Side-chain choices for a nanobody against a Campylobacter transferase

The target is a hexapeptide repeat-containing transferase from Campylobacter upsaliensis, or possibly one domain of it. Its sequence is: MNSSCTFMDRGGITIGDDVFIAPKVCLTTINHDFNPYNRKATFTKLIVIKDRVWIGINATICPGVTIGENSIIATGSVVTKDVPPNVIVGGNPAKILKRL

The site spans strands and loops, and mixes aromatic and aliphatic side chains with polar and positively charged ones. The binder is a nanobody of 121 residues that starts as: QVQLQESGGGLEQPGGSLRLSCATSGVIRGIVSIGWYRQAPGKQRELVATFLIGGYRRYADFVEGRFTISRDNAKNTVYLQMNGLRPEDTAVYYCHAIRFDWDSGEVTDYWGQGTQVTVSS

Predicted complex (target, then binder):
């Protein structure tokens, strides 16, 4: 795992075997209540990264996302939903670009 | 560009074996998947087996352990060893690669010309 990655992991992060995480990747398990009178309240959701996932530079993985095995997260992507196994996703929000 | 050249197809009896070869050339940096698809008459192309990043081998369920994908990196060649052949394996077999350009995000498929495999019924 690269030293420039940002982990906001109060909700937990599970990482499988042979995962590559490029620099500047943000894994966040935390969000705040949108209510202005309760913004200090936080919500946490587990991020799960399955085996042999490759996460490109400067990608963001949002709370509660599971990334299926062998999948590739393209550089600069914002992953807001689960990623099935064996795909390449990219963009903001990330969409499937190719099935492997 | 990536160029793929298949060989090794032919006619075989049920229960027989064939070994397909796919020679690769051109720009091989960024290949994230390389392997085999097949297309029977009137059907869509379907995955048979592929190597993914890190050398992980992925097989379609219908392979049922009968086929083995392998490679010789010194020769830039990927093989499909096909054992226990059945009439339903009759198809054109295509070598296929996916190249991912990390700089641009471009994803490109490359296909060989195909090699015919025929299993008598």
């Amino acid at each position: 795992m690269n030293s420039s990655c940002t982990f906001m992991d109060r909700g937990g992060i599970t990482i499988g075997d042979d995962v590559f995480i490029a620099p500047k990747v943000c894994l966040t398990t935390i969000n705040h209540d949108f209510n202005p009178y309760n913004r200090k309240a936080t919500f946490t959701k587990l991020i799960v990264i399955k085996d042999r996932v490759w996460i490109g530079i400067n990608a963001t993985i949002c709370p509660g996302v599971t990334i299926g095995e062998n999948s590739i997260i393209a550089t600069g992507s914002v992953v807001t939903k689960d990623v099935p196994p064996n795909v390449i996703v990219g963009g903001n929000p990330a969409k499937i670009l190719k099935r492997l | 560009q990536v160029q793929l050249q298949e060989s090794g197809g032919g006619l075989e009896q049920p229960g027989g074996s064939l070994r397909l070869s796919c020679a690769t050339s051109g720009v091989i940096r960024g290949i994230v998947s390389i392997g085999w698809y097949r297309q029977a008459p009137g059907k869509q192309r379907e995955l048979v087996a592929t190597f993914l990043i890190g050398g992980y081998r992925r097989y379609a369920d219908f392979v049922e352990g009968r086929f083995t994908i392998s490679r010789d990196n010194a020769k830039n060649t990927v093989y499909l060893q096909m054992n226990g052949l059945r009439p339903e394996d009759t198809a054109v077999y295509y070598c296929h690669a996916i190249r991912f350009d990390w700089d641009s995000g471009e994803v490109t498929d490359y296909w060989g010309q195909g090699t015919q495999v025929t299993v008598s019924s």

Residues are numbered sequentially along each chain, not by an antibody scheme. The nanobody meets the target mainly through its binding loops CDR2 and CDR3. Each candidate makes one substitution in the reference, meaning the best design so far, and is compared with it. Every structure and binding outcome here is predicted, and none is measured.

1. Binder Gly54, in CDR2, has no steady contact with the target. Is G54F expected to enhance or reduce affinity? It is expected to enhance it, and this candidate becomes the reference. The new phenylalanine lies against target Phe20, Arg52 and Trp54. A ring suits both aromatic neighbours and the flat end of an arginine, so the gain probably comes from covering surface that glycine leaves unused.

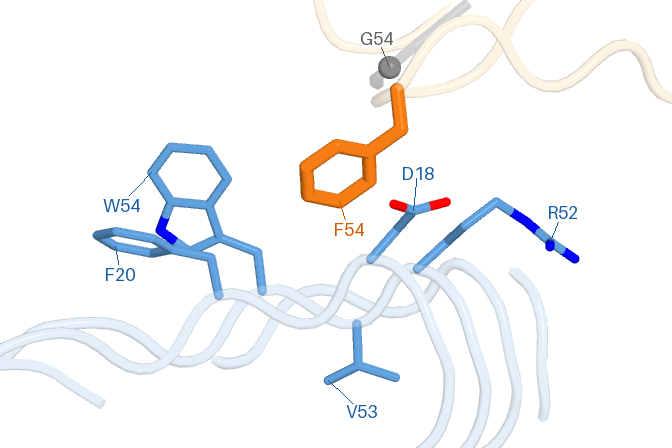
G54F, with the old residue in gray, the new one in orange, and target residues including Phe20, Arg52 and Trp54 in blue. Here and below, any dashes link polar atoms that lie close in one sampled model; the text goes by what most predictions agree on, which may be fewer bonds.

2. Binder Phe100, in CDR3, rests on target Ala74 and Ile88. Does F100I make the association less stable? Yes, the modelled association is less stable. Isoleucine keeps Ala74 but loses Ile88, which suggests that it is too short to span this hydrophobic patch. Contacts gained elsewhere, from the binder's Trp102 backbone to target Thr75 and from binder Asp109 to target Lys98, do not compensate.

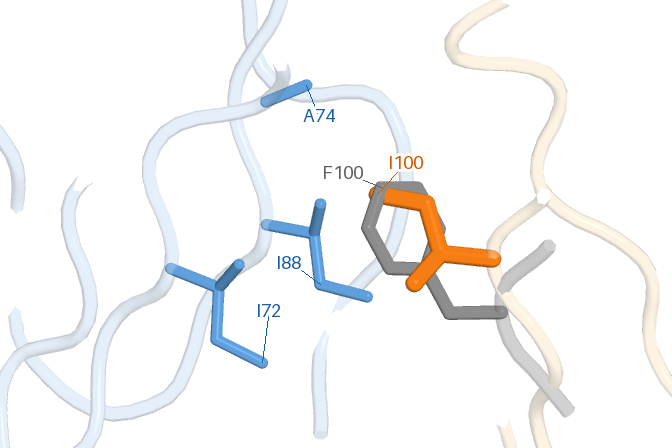
F100I beside target Ile72, Ala74 and Ile88.

3. Binder Tyr56, in CDR2, lies against target Arg52 and Asn70. Is binding tighter, looser or the same with Y56R? Much looser, by prediction. The candidate has no reliable placement on the target, so its contacts cannot be read. Losing the ring and bringing a positive charge near Arg52 are both plausible costs.

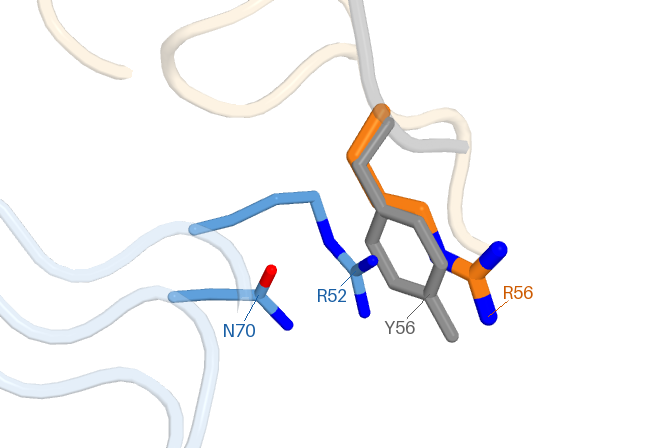
Y56R with target Arg52 and Asn70.

4. Y56L puts an uncharged, aliphatic side chain in place of the same tyrosine beside target Arg52 and Asn70. Is complex formation favoured or disfavoured? It is predicted to be strongly disfavoured. Again no dependable bound arrangement emerges. Since leucine adds no charge, repulsion cannot explain both results, and hydrophobicity alone seems a poor replacement for the tyrosine ring.

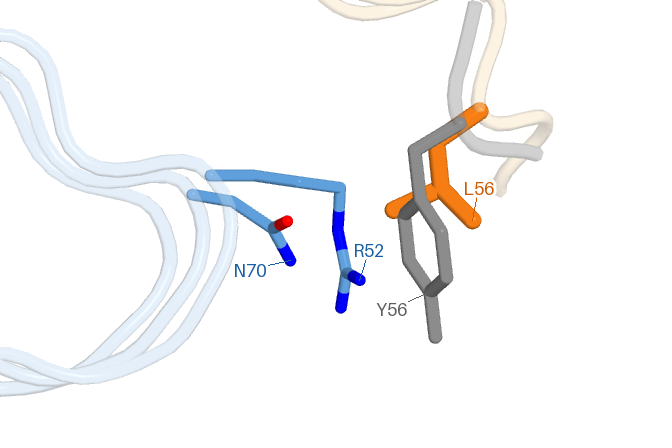
Y56L with target Arg52 and Asn70.

5. Y56D replaces the tyrosine on target Arg52 and Asn70 with an acidic residue. Is it expected to enhance or reduce affinity? A large reduction is expected. Aspartate touches both residues, forming a salt bridge with Arg52 and a hydrogen bond to Asn70, but binder Ile53 loses target Ile72. The polar bonds may not repay the lost packing and the cost of stripping water from a charge.

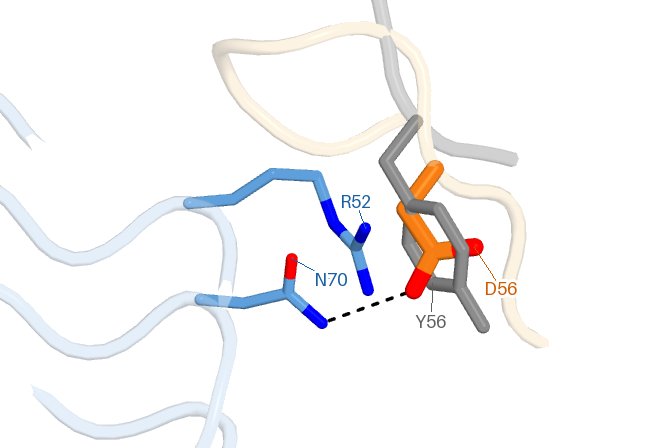
Y56D with target Arg52 and Asn70.

6. Does Y56I, which trades the ring against target Arg52 and Asn70 for a branched side chain, make the association less stable? Yes, far less stable in the prediction. Isoleucine retains only Arg52. Tyrosine's broad, flat shape appears to fit these neighbours better than an aliphatic group does.

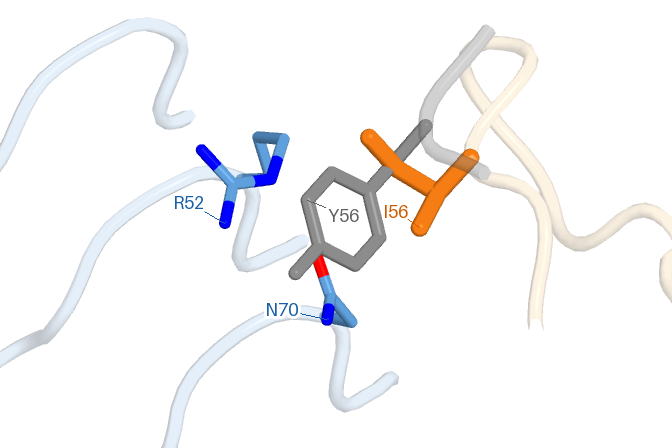
Y56I with target Arg52 and Asn70.

7. Binder Leu52, in CDR2, sits against target Asn70 and Leu100. What is the verdict on L52W: tighter, looser or the same? Predicted binding is much looser. The nanobody cannot be placed with confidence, leaving no contacts to explain the result. Tryptophan may simply be too large for the space that leucine occupies.

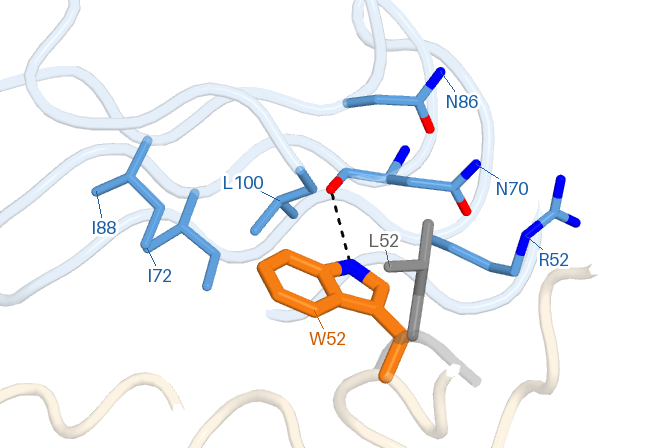
L52W among target residues including Asn70, Ile72, Ile88 and Leu100.

8. Binder Ile98, in CDR3, touches target Lys98 and Leu100. Does I98Y favour or disfavour complex formation? The prediction strongly disfavours it. The bound geometry is uncertain, so it is only an inference that a long, rigid ring with a polar tip fits poorly against this end of the target chain.

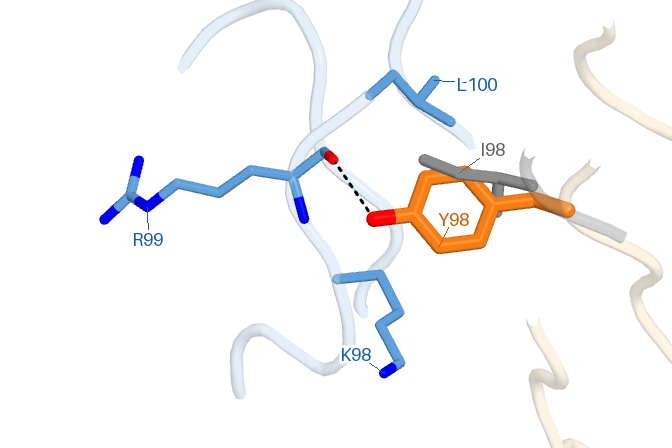
I98Y near target Lys98, Arg99 and Leu100.

9. Binder Trp102, in CDR3, leans on target Trp54 and Ile72. Is W102M expected to enhance or reduce affinity? It is expected to enhance it, and W102M joins G54F in the reference. Methionine keeps both contacts, adds target Gly56, Ala74 and Thr75, and forms a backbone-to-backbone hydrogen bond with Thr75. Binder Asp103 also gains a hydrogen bond to Thr75, while binder Val107 loses target Ile88. The slimmer, flexible side chain probably lets CDR3 settle against this target loop.

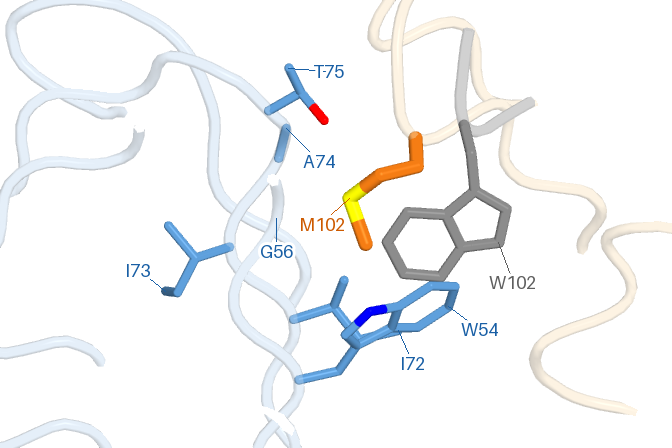
W102M among target Trp54, Gly56, Ile72, Ala74 and Thr75.

10. In the updated reference, binder Tyr56 still meets target Arg52 and Asn70. Does Y56S make the association less stable? Yes, its computed stability falls. Serine touches Arg52 and makes a hydrogen bond to Asn70, but a small hydroxyl-bearing side chain apparently cannot replace the surface of the ring.

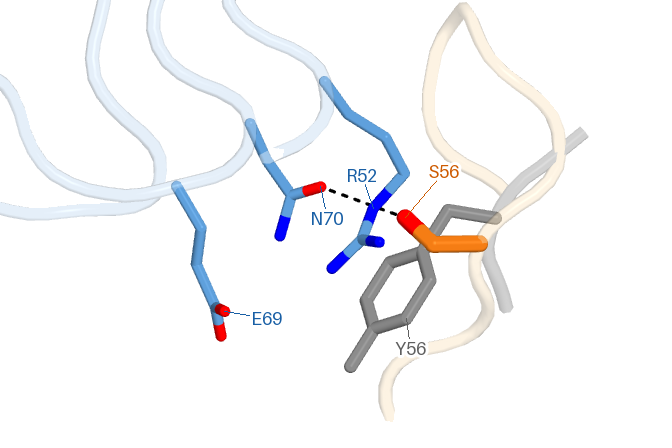
Y56S with target Arg52, Glu69 and Asn70.

11. Binder Asp109, in CDR3, forms a salt bridge with target Lys98. Is binding tighter, looser or the same with D109R? It is predicted to be much looser. No trustworthy arrangement of the complex results. Reversing the charge probably turns an attraction to the lysine into a repulsion.

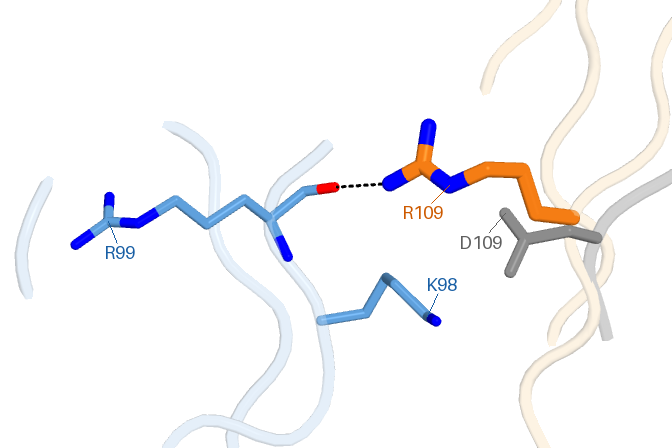
D109R near target Lys98 and Arg99.

12. Binder Arg58, in CDR2, contacts target Asn86 and makes a hydrogen bond to the backbone of target Leu100. Is complex formation favoured or disfavoured by R58P? Strongly disfavoured, as modelled. Proline makes no lasting contact with the target. It lacks arginine's reach and hydrogen-bond donors, and may also distort the binder's backbone.

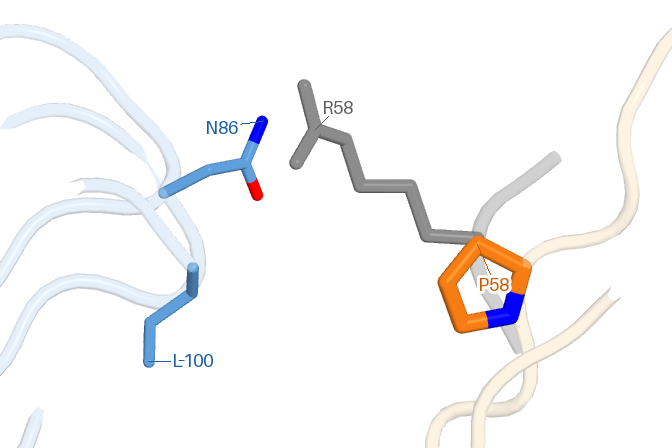
R58P with target Asn86 and Leu100.

13. Binder Ile53, in CDR2, touches target Trp54 and Ile72. Is I53V expected to enhance or reduce affinity? Neither: expected affinity is about the same, and the reference keeps isoleucine. Valine holds Trp54 but loses Ile72. That contact may be dispensable because other binder residues, including Phe100 and Met102, also cover Ile72.

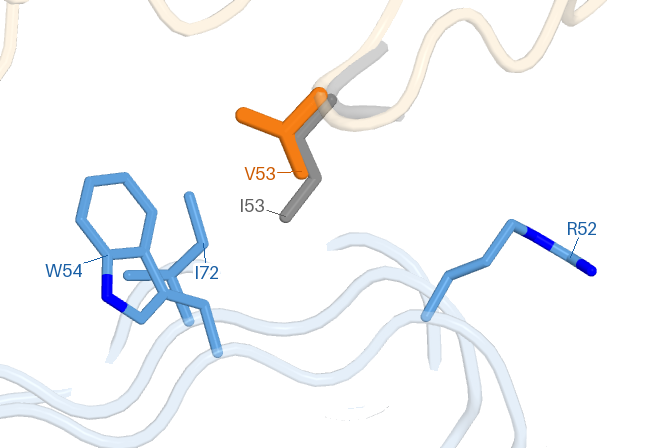
I53V beside target Arg52, Trp54 and Ile72.

14. D109L replaces the binder aspartate paired with target Lys98 by a neutral residue of similar shape. Does it make the association less stable? Yes, the predicted loss is large. Leucine rests against the lysine but cannot form a salt bridge. Together with D109R, this suggests that the negative charge itself matters.

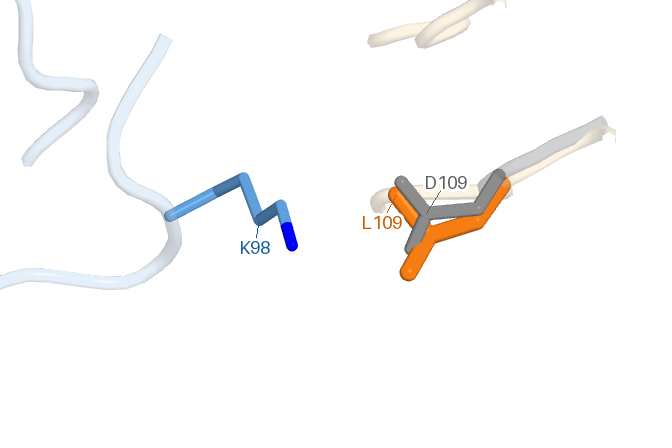
D109L beside target Lys98.

15. Binder Phe100 now covers target Ile72, Ala74 and Ile88. Does F100W give tighter, looser or the same binding? Much looser, in the prediction. Tryptophan keeps Ile72 and Ala74 and trades Ile88 for target Trp54, while binder Met102 loses target Gly56, Ile72 and Ala74. The larger ring seems to crowd its neighbour out. New contacts from binder Val107 to target Ile88 and binder Asp109 to target Lys98 do not offset this.

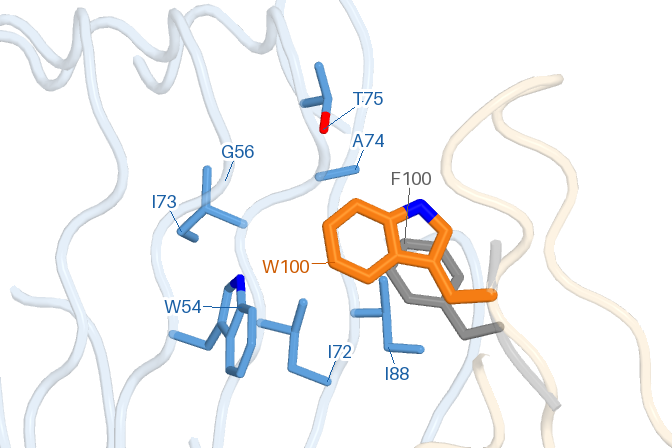
F100W among target residues including Trp54, Ile72, Ala74 and Ile88.

16. F100V shrinks the side chain that covers target Ile72, Ala74 and Ile88. Is complex formation favoured or disfavoured? It is computed to be strongly disfavoured. Valine only grazes Ile88, and binder Met102 again loses target Gly56, Ile72 and Ala74, although binder Val107 picks up target Ile88 and Leu97. Phenylalanine appears to have the size both to fill this patch and to support Met102.

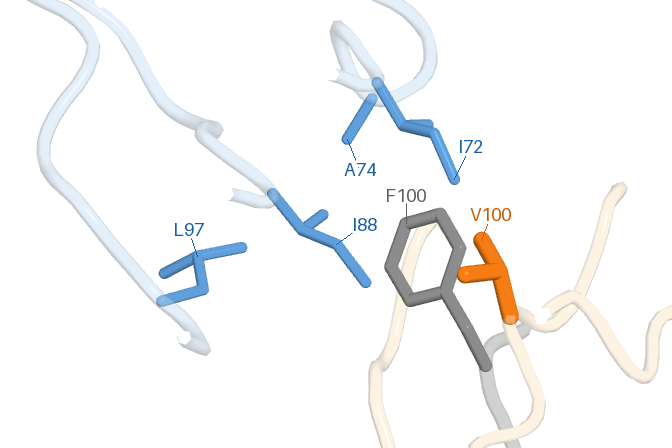
F100V beside target Ile72, Ala74, Ile88 and Leu97.

17. Binder Gly105, in CDR3, just brushes target Leu97. Is G105R expected to enhance or reduce affinity? An enhancement is expected, and the reference takes on G105R. Arginine lies along target Ala74, Gly90 and Leu97 and makes a hydrogen bond to the backbone of target Thr75, while binder Met102 loses target Gly56. No salt bridge appears, so reach and hydrogen bonding are the likelier benefits.

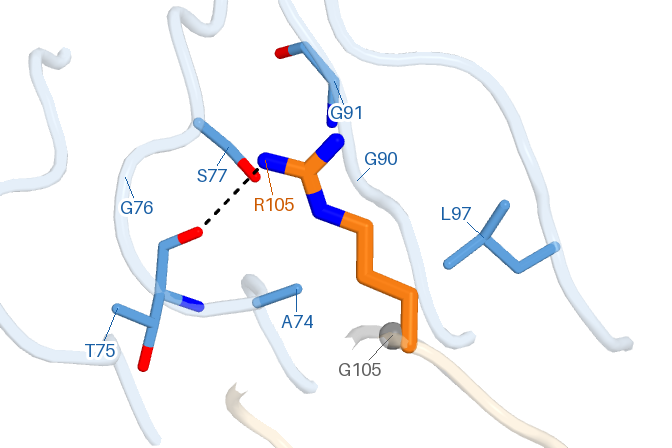
G105R among target residues including Ala74, Thr75, Gly90 and Leu97.

18. Binder Met102 contacts target Trp54, Ile72 and Ala74, and shares a backbone hydrogen bond with target Thr75. Does M102L make the association less stable? Yes, the modelled complex is far less stable. Leucine only skims Trp54 and the target stretch from Ile72 to Thr75, and the hydrogen bond is gone. Methionine's unbranched chain probably fits where branched or bulky ones sit less well.

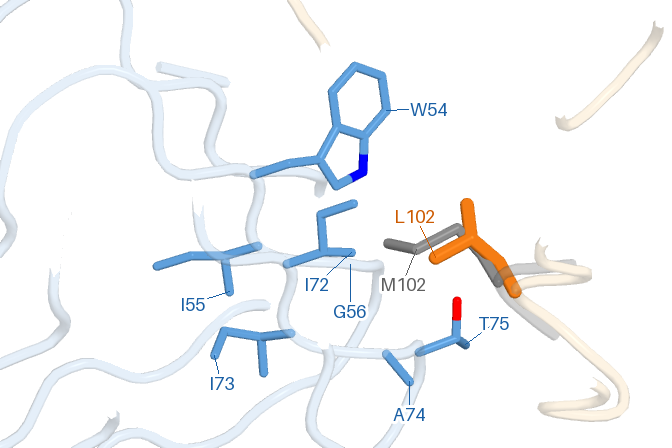
M102L near target Trp54, Ile72, Ile73, Ala74 and Thr75.

19. Binder Phe54 lies against target Phe20, Arg52 and Trp54. What is the verdict on F54N: tighter, looser or the same? Predicted binding is looser, so phenylalanine stays. Asparagine keeps only Arg52, and binder Ile53 loses target Ile72. Like glycine, asparagine leaves the target's rings unengaged, which supports aromatic packing as the benefit at this position.

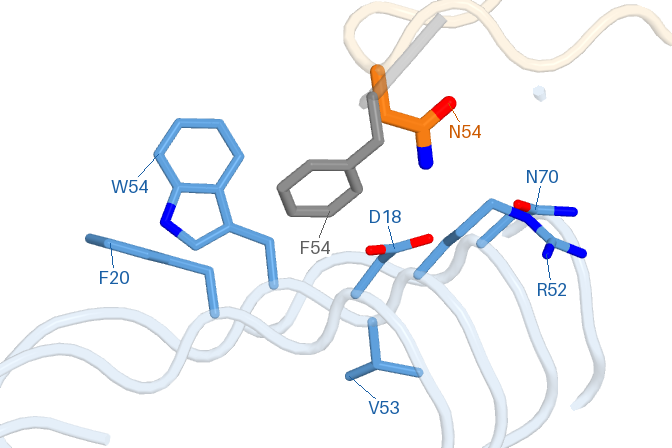
F54N near target Phe20, Arg52 and Trp54.

The best design overall is candidate 17, carrying G54F, W102M and G105R. It is predicted to bind far better than the starting nanobody, with moderate confidence in the modelled interface. Its sequence is: QVQLQESGGGLEQPGGSLRLSCATSGVIRGIVSIGWYRQAPGKQRELVATFLIFGYRRYADFVEGRFTISRDNAKNTVYLQMNGLRPEDTAVYYCHAIRFDMDSREVTDYWGQGTQVTVSS

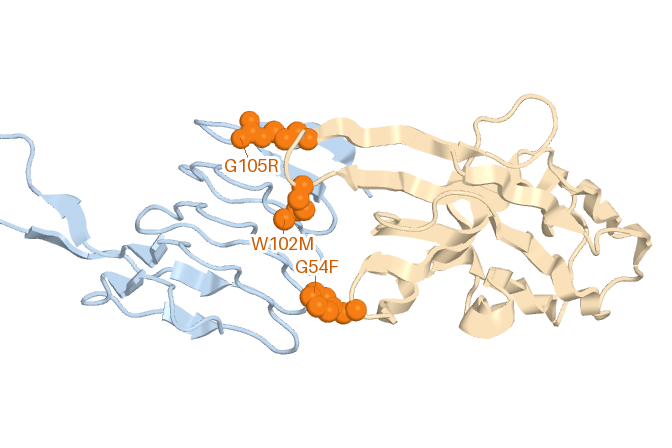
The final complex, with the target in pale blue, the binder in pale orange, and the side chains changed by G54F, W102M and G105R as orange spheres.

In CDR2, the predictions favour aromatic side chains around target Arg52: binder Phe54 reaching target Phe20 and Trp54, and binder Tyr56 reaching target Asn70. They also favour a moderately sized Leu52 in the binder, and a long hydrogen-bond donor, Arg58, at the backbone of target Leu100. Binder position 53 accepts isoleucine or valine.

In CDR3, they favour a close hydrophobic fit over target Ile72, Ala74 and Ile88, supplied by the binder's Phe100 ring and flexible Met102. Target Thr75 takes hydrogen bonds from the binder's Met102 backbone, Asp103 and Arg105. Target Lys98 is best met by a compact aliphatic residue at binder position 98 and a negative charge at 109.

In the binder, the predictions argue against large rings at 52 and 98, a larger or smaller residue at 100, leucine at 102, proline at 58, and loss of the charge at 109. They also discourage giving up the rings at 54 and 56, even when a replacement at 56 offers a new hydrogen bond or salt bridge.